# Nanobody substitutions against an Araneoidea cyclase

The target was a cyclase from Araneoidea, or possibly one domain of it.

Target sequence: MDAPCHFAKGRWTVDQIPLNHLVAPAAVIDITKKAELDRDALVQIEDLQNWEMITGHTLNGTIIMIRSGWGRRWPNRESYTGTADYDPTKLHFPGMSKEAAQWLVDKRQIYGVGIDTLSVDNGVSQDFPTHRILYDKNIFGLENVANMEKLPIYGTTLYVMPMKVGKASGAPTRIMATYPKHLPFYWGK

Starting nanobody, numbered sequentially along the chain: QVQLQESGGGLVQAGGSLRLSCAVSGSIPSFSNMDWYRQAPGKQRELVASLIFLITAMYADSVKGRFTITRDNAKNTVYLQMNSLKPEDTAVYYCHATAYGPGPGIKPQDYWGQGTQVTVSS

A model of the two together, with the target as the first chain:
Amino acid sequence: MDAPCHFAKGRWTVDQIPLNHLVAPAAVIDITKKAELDRDALVQIEDLQNWEMITGHTLNGTIIMIRSGWGRRWPNRESYTGTADYDPTKLHFPGMSKEAAQWLVDKRQIYGVGIDTLSVDNGVSQDFPTHRILYDKNIFGLENVANMEKLPIYGTTLYVMPMKVGKASGAPTRIMATYPKHLPFYWGK
Amino acid sequence: QVQLQESGGGLVQAGGSLRLSCAVSGSIPSFSNMDWYRQAPGKQRELVASLIFLITAMYADSVKGRFTITRDNAKNTVYLQMNSLKPEDTAVYYCHATAYGPGPGIKPQDYWGQGTQVTVSS
Repeated sequence: MDAPCHFAKGRWTVDQIPLNHLVAPAAVIDITKKAELDRDALVQIEDLQNWEMITGHTLNGTIIMIRSGWGRRWPNRESYTGTADYDPTKLHFPGMSKEAAQWLVDKRQIYGVGIDTLSVDNGVSQDFPTHRILYDKNIFGLENVANMEKLPIYGTTLYVMPMKVGKASGAPTRIMATYPKHLPFYWGK
Repeated sequence: QVQLQESGGGLVQAGGSLRLSCAVSGSIPSFSNMDWYRQAPGKQRELVASLIFLITAMYADSVKGRFTITRDNAKNTVYLQMNSLKPEDTAVYYCHATAYGPGPGIKPQDYWGQGTQVTVSS
């Protein structure tokens, strides 16, 4: 977890994040098709608006969870980072556009953004505009999120459980997800 | 219950054109992605074109400007217009759909067609 103060001075540390922001509905933004065609793919405003249109629900009061499909590339570091080199200027992976981040802070009230890549900014980003936009508004970040493929796009409650370290800018975090299950089909009933 | 049926494959000379069709039958899902994949012998299956939420068309770089994905809402059919065909376009072409369920907690469901052979001779 990246606390808001990681990129924005005077913003929330890990211990200052309200509990009601750490237990919230997930909105899973699925960009797996975009990412399959473009390793530098970005969540755009239309992806967010399409989620609201499809589900009939608002992004307000949610944690945004970006599913790019990158989680399957772990543990292959070259596949996950987009480079065999240890040079951060050669990173390639999906992220969220600064325009989408700005739209979220201007037009919605979200609690956090999680992604199944190394960063909420895509791998080619040099100045991390999405981090700065989100964290300036006390929106926390979750990176390297595992098991995204198991989530429905709607109806999940997340329990984000960072280690509570006083005045920390980030922490190791366990994430639990709950959602309604369809009853199993029973032969004979 | 949802079935995808491809048609329009065949043999064509390089530089020629084909139009693939994917008819959707059964209970029609809510907003969906509709895609075309292809698999050449000994290769992994690859995404060729996607119609995201039946609105936004996206293409693999290898087919941009040559292939066009479209939909006919009245017929519940998705098309792949393939122009300027090359021998490297030879593959089995699969129609694919991702359907989003109407209720909370329902995972996206994937549907595959059986595939149609496209062979491009030099």

Every structure and binding effect described here was computed, and none was measured.

## Step 1: Tyr59Gly/Pro104Thr/Ile106Pro

This variant was predicted to bind more weakly than the starting design, which remained the incumbent. In CDR3, Pro104 had rested against target Tyr154, whereas threonine found no lasting partner. Positions 59 (CDR2) and 106 (CDR3) stayed marginal. The binder moved, gaining some CDR2 packing but losing its hydrogen bonds to target Glu36 and Glu46. These losses may have contributed, but no single substitution could be blamed.

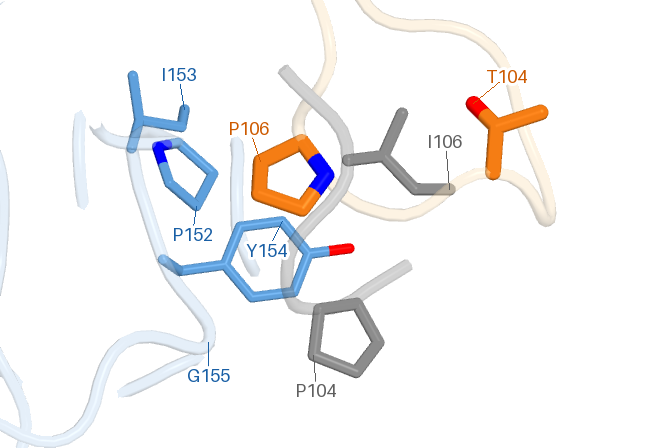
Ile106Pro and Pro104Thr near target Pro152 and Tyr154, with old side chains gray, new ones orange and target residues blue. In every panel, a dashed line is a polar contact in that particular model; the text counts only contacts that most of the models share.

## Step 2: Asp35Phe/Tyr59Phe/Gly103Arg

A large destabilization of the complex was predicted, and the variant was dropped. It could not be placed reliably on the target. In the incumbent, Asp35 of CDR1 formed a salt bridge with target Lys33, while Tyr59 and Gly103 (CDR3) only grazed the surface. Replacing the lysine's charged partner with a bulky neutral ring was the likeliest cause, though it was not tested alone.

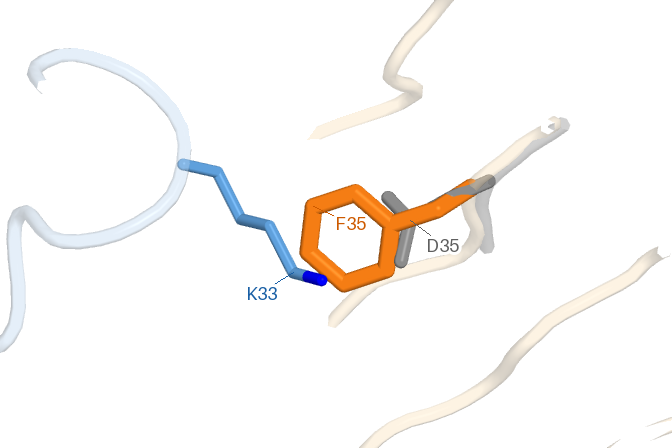
Asp35Phe beside target Lys33, with the variant overlaid on the incumbent's pose.

## Step 3: Phe31Asn/Thr98Gly/Tyr100Phe

Predicted binding weakened, so the starting design stayed. CDR1 Phe31 had lain against target Ile54; in the altered pose, asparagine met Ile153 instead. In CDR3, Gly98 lost threonine's faint contact with target Lys33, while Phe100 kept Ile153 and added Asp30. A small polar amide may have covered this hydrophobic surface less well than a ring.

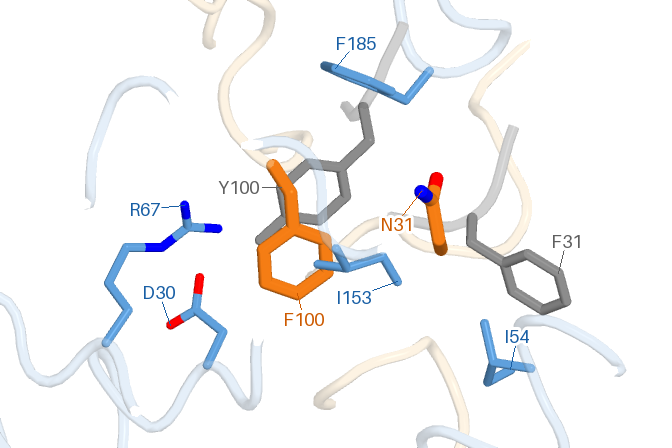
Tyr100Phe and Phe31Asn near target Asp30, Ile54 and Ile153, with the old binder overlaid on the new pose.

## Step 4: Ser50Gly/Ile106Phe

The pair was predicted to bind far more weakly and was discarded. No dependable binding geometry emerged. Ser50 in CDR2 had only brushed target Lys33, and Ile106 had only brushed target Pro152, so the old contacts did not explain a loss this large.

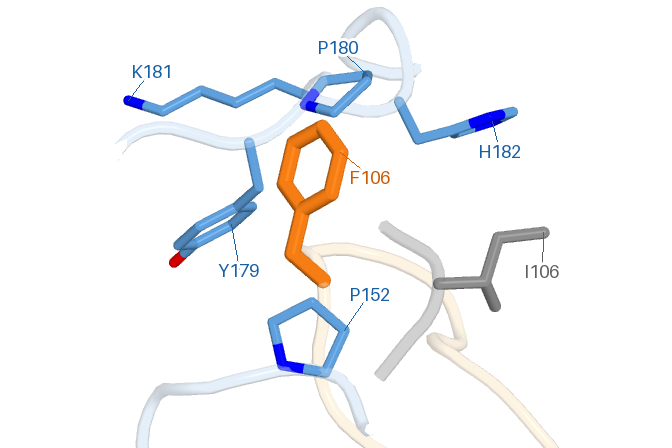
Ile106Phe near target Pro152, Tyr179 and Pro180, with the variant overlaid on the incumbent's pose.

## Step 5: Ser27Ala/Lys107Phe

These substitutions were predicted to stabilize the complex, and the variant became the incumbent. Ser27 in CDR1 had no regular partner, but alanine settled against target Trp187. In CDR3, Lys107 had skimmed target Glu149, Lys150 and Pro152, and phenylalanine still only skimmed the first two. The binder also repositioned, bringing its Phe31 onto target Thr55, its Pro102 onto Tyr154 and its Thr56 into a hydrogen bond with Asn50. Added nonpolar contact and the removal of a positive charge near Lys150 could both have helped.

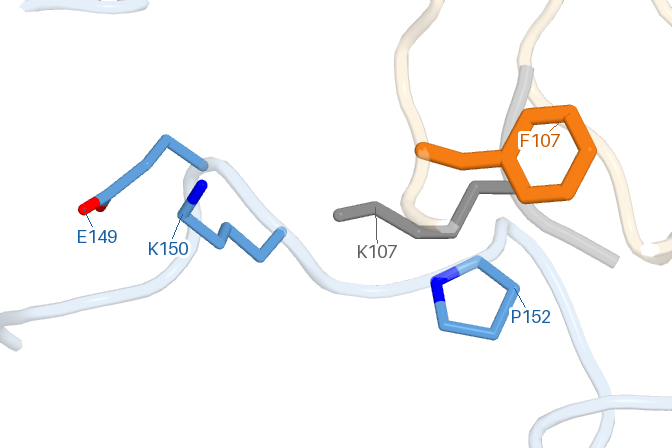
Lys107Phe beside target Glu149, Lys150 and Pro152.

## Step 6: Ser32Tyr/Phe53Met/Gly105Val

Tighter binding was predicted, and all three substitutions were carried forward. In CDR1, tyrosine reached target Ile54, where Ser32 had been unengaged. In CDR2, Phe53 had touched target Ile54 and Ile153, while methionine touched Asn50 and Ile54. In CDR3, Gly105 had only grazed target Lys181, but valine nestled against Pro152, Tyr179 and Pro180.

The interface rearranged as well. Binder Phe31 lost its contacts, His96 gained a hydrogen bond to target Lys33, and Tyr100 and Ile106 reached target Ile54 and Thr55, respectively. Broader hydrophobic coverage was a plausible reason for the gain, which belonged to the set as a whole.

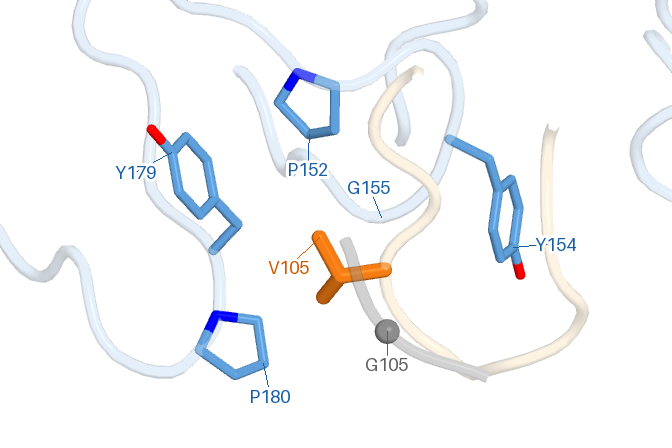
Gly105Val near target Pro152, Tyr179 and Pro180, with the old binder overlaid on the new pose.

## Step 7: Met53Asn/Met58Asn

This CDR2 pair was predicted to destabilize the complex and was not kept. Binder Asn53 formed a hydrogen bond to target Asn50 but gave up methionine's contact with Ile54. Met58 had leaned on target Lys34 and Leu37, whereas Asn58 scarcely reached Leu37. The new hydrogen bond apparently did not repay the nonpolar contact supplied by the longer side chains.

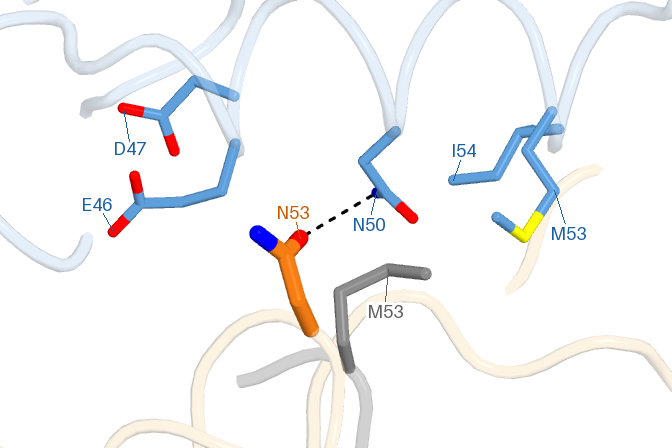
Binder Met53Asn near target Asn50 and Ile54.

## Step 8: His96Tyr/Phe107Met

The incumbent held, as this CDR3 variant was predicted to bind more weakly. Tyrosine lost the hydrogen bond that His96 had made to target Lys33. Phe107 by now sat against target Leu151, Pro152 and Tyr179; methionine kept the first two but exchanged Tyr179 for Lys150. The binder shifted, and despite new contacts elsewhere, its Tyr100 left target Ile54 and Ile153. Either the polar or the hydrophobic losses could have been responsible.

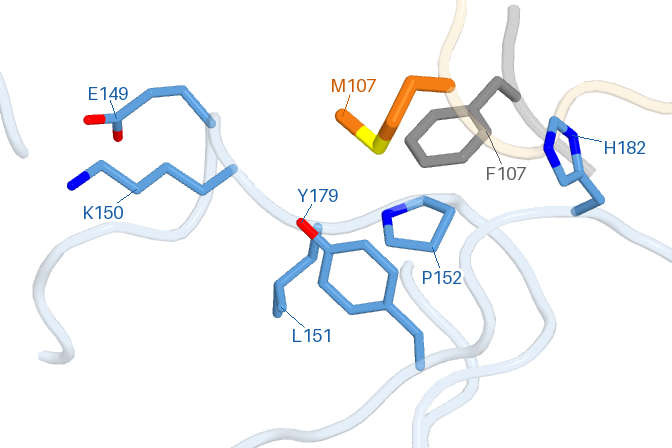
Phe107Met among target Lys150, Leu151, Pro152 and Tyr179.

## Step 9: Tyr32His/Phe107Thr

Much weaker binding was predicted, and the incumbent was retained. Binder His32 met target Ile153 instead of Ile54. Thr107 reached only target Lys150, abandoning the Leu151, Pro152 and Tyr179 patch. In the displaced pose, binder Tyr37 engaged target Glu36, but His96 lost its bond to Lys33. Two smaller, more polar residues probably covered the hydrophobic surface poorly.

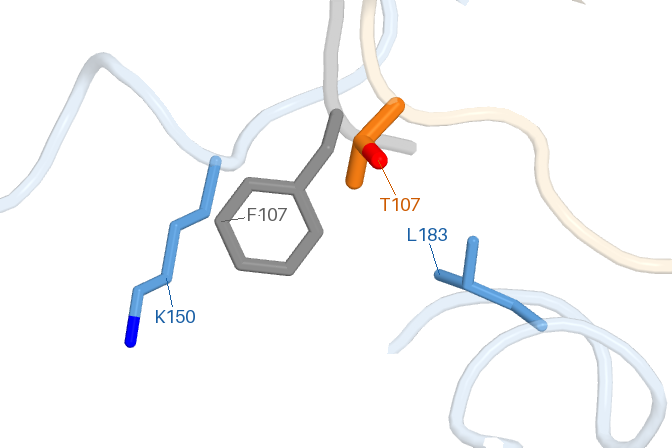
Phe107Thr near target Lys150 and Leu183, with the old binder overlaid on the new pose.

## Step 10: Tyr32Val/Gly103Val/Ile106Trp

Predicted binding was essentially unchanged, and the incumbent stayed. Binder Val32 preserved the contact with target Ile54, while Val103 lost glycine's slight touch on Tyr154. Ile106 had lain against target Thr55, Ile153 and Tyr154, forming backbone-to-backbone hydrogen bonds with the latter two. Tryptophan kept all of this and added Ile54, which binder Tyr100 vacated. Backbone pairing needs no particular side chain, which may explain why a large ring was tolerated in this pose.

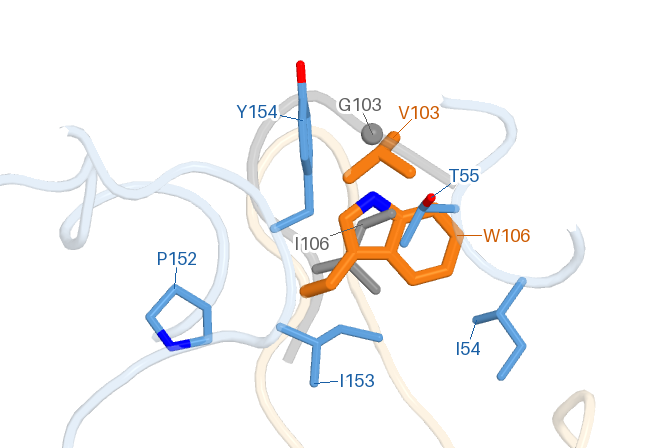
Ile106Trp and Gly103Val near target Ile54, Thr55, Ile153 and Tyr154.

## Step 11: Tyr32Trp/Pro104Leu/Phe107Leu

The combination was predicted to destabilize the complex severely and was set aside. Binder Trp32 lost target Ile54, Leu104 lost proline's light contact with Tyr154 and Gly155, and Leu107 retained only Tyr179. As the binder moved, Ile106 lost its backbone pairing with target Ile153 and Tyr154. All three replacements were hydrophobic, which suggested that fit mattered as well as nonpolar character.

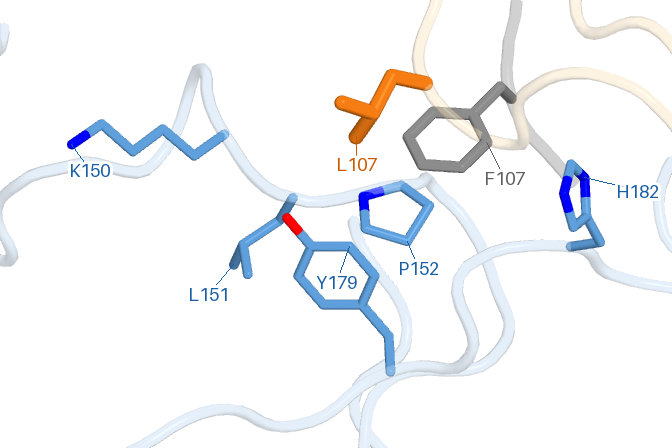
Phe107Leu near target Leu151, Pro152 and Tyr179.

## Step 12: Asn33Thr/Pro104Asp

No appreciable change in binding was predicted, so neither substitution was adopted. In CDR1, binder Asn33 had rested against target Lys33, which threonine only brushed. Asp104, like proline, stayed at the fringe of target Tyr154 and Gly155. Neither side chain seemed to contribute much in this pose.

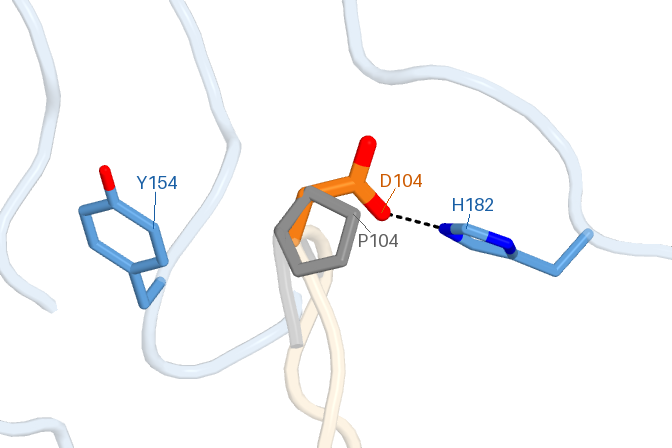
Pro104Asp near target Tyr154 and His182.

## Step 13: Val105Asp/Phe107Leu

This variant was predicted to bind about as tightly as the incumbent, which was kept. Asp105 left valine's site at target Pro152, Tyr179 and Pro180 and hovered near Lys181 and His182. Leu107 again retained only Tyr179. In a changed pose, binder Ile106 lost its backbone bond to target Ile153, and Tyr32 moved from Ile54 to Ile153.

New contacts from binder Tyr37 to target Glu36 and from Ser50 to Lys33 may have compensated, but did not fully explain the tie. The result also suggested that Phe107Leu alone did not account for step 11.

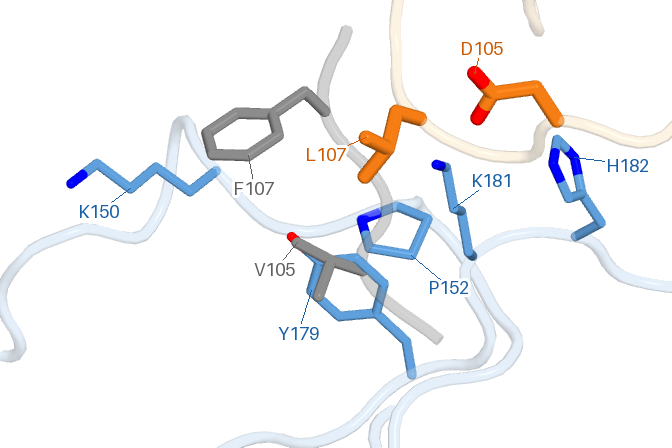
Phe107Leu and Val105Asp near target Tyr179, Lys181 and His182, with the old binder overlaid on the new pose.

## Step 14: Pro108Arg

Arginine at this CDR3 position was predicted to tighten binding, giving a new incumbent. Proline had made no persistent contact. Arginine formed a salt bridge with target Asp30 and a hydrogen bond to target Thr32, with no other contacts gained or lost. The gain belonged to this substitution alone, most likely because its long, positively charged side chain reached a nearby carboxylate.

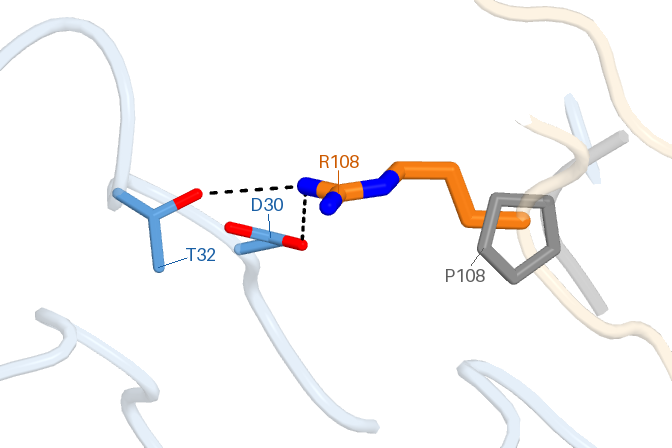
Pro108Arg beside target Asp30 and Thr32.

## Step 15: Asn33Thr/Ile55Arg/Pro102Arg

The predicted stability of the complex hardly moved, and the incumbent remained. Binder position 33 stayed marginal. In CDR2, arginine replaced an unengaged Ile55 and formed a salt bridge with target Glu46. In CDR3, Arg102 traded proline's contact with target Phe185 for a hydrogen bond to the Ile54 backbone. Binder Tyr32 also bonded to the target's Asp30 backbone. The lost packing and the cost of stripping water from charged groups may have offset these additions.

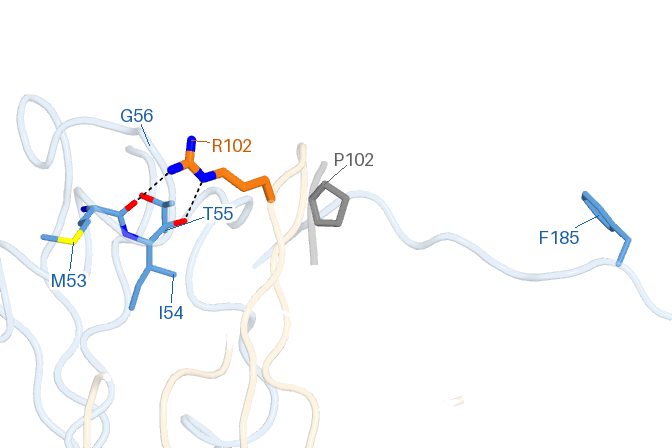
Pro102Arg near target Ile54 and Phe185.

## Step 16: Ile52His

This CDR2 substitution was predicted to weaken binding and was not retained. Ile52 had lain against target Lys34, whereas histidine made only glancing contact with Lys34 and Asp47. Binder Met58 also lost target Leu37. A branched aliphatic side chain probably suited the lysine's hydrocarbon stem better than a polar ring did.

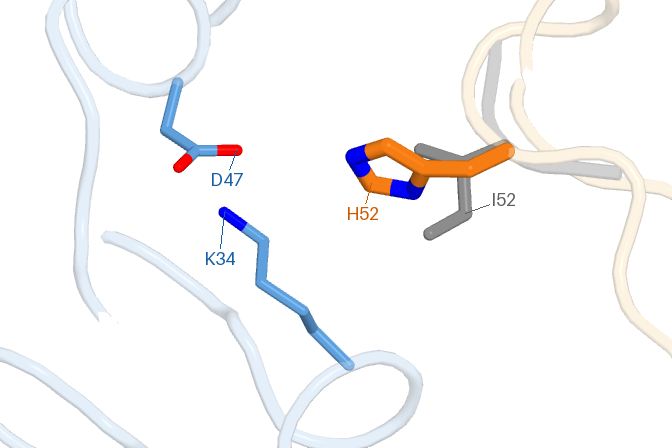
Ile52His near target Lys34 and Asp47.

## The resulting design

The best design was the incumbent from step 14, carrying Ser27Ala/Ser32Tyr/Phe53Met/Gly105Val/Lys107Phe/Pro108Arg. It was predicted to bind far more tightly than the starting nanobody, and its interface was modelled with confidence.

Final sequence: QVQLQESGGGLVQAGGSLRLSCAVSGAIPSFYNMDWYRQAPGKQRELVASLIMLITAMYADSVKGRFTITRDNAKNTVYLQMNSLKPEDTAVYYCHATAYGPGPVIFRQDYWGQGTQVTVSS

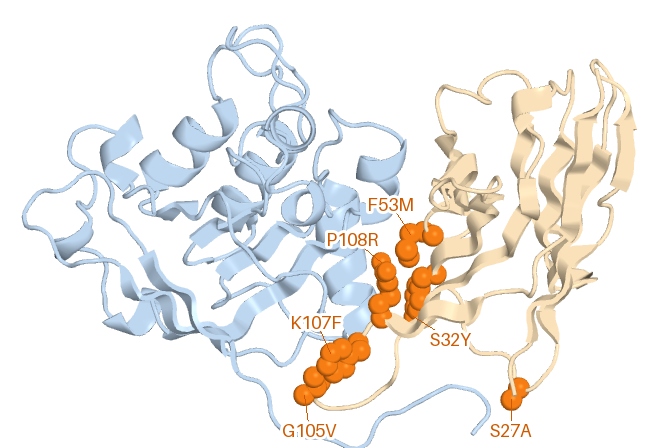
The whole final complex, with the target pale blue, the binder pale orange and the side chains that differ from the start as orange spheres.

## What this target wants from a binder

The predictions favored charged and polar partners around target Asp30 to Lys33. Binder Asp35, Tyr37 and His96 converged on Lys33, while Arg108, the only gain traced to a single substitution, engaged Asp30 and Thr32.

Elsewhere they mostly favored well-fitted nonpolar side chains. Binder Leu47, Ile52 and Met58 covered the helix bearing target Lys34 and Leu37. Binder Tyr32 and Tyr100 covered target Ile54, and Met53 lay against Asn50. In CDR3, Ile106 paired its backbone with target Ile153 and Tyr154, flanked by Val105 and Phe107 against Pro152 and Tyr179. At the edge, binder Val2, Pro29 and Tyr111 met target Trp187. Some latitude remained, since variants with Val32/Trp106 or Asp105/Leu107 held level.

The predictions argued against histidine at binder position 52 and, on evidence from combined substitutions, against aromatic replacements for Asp35 or His96, asparagines at 53 and 58, and a small polar residue at 107. Extra hydrogen bonds and salt bridges brought no predicted gain when they came at the expense of existing packing.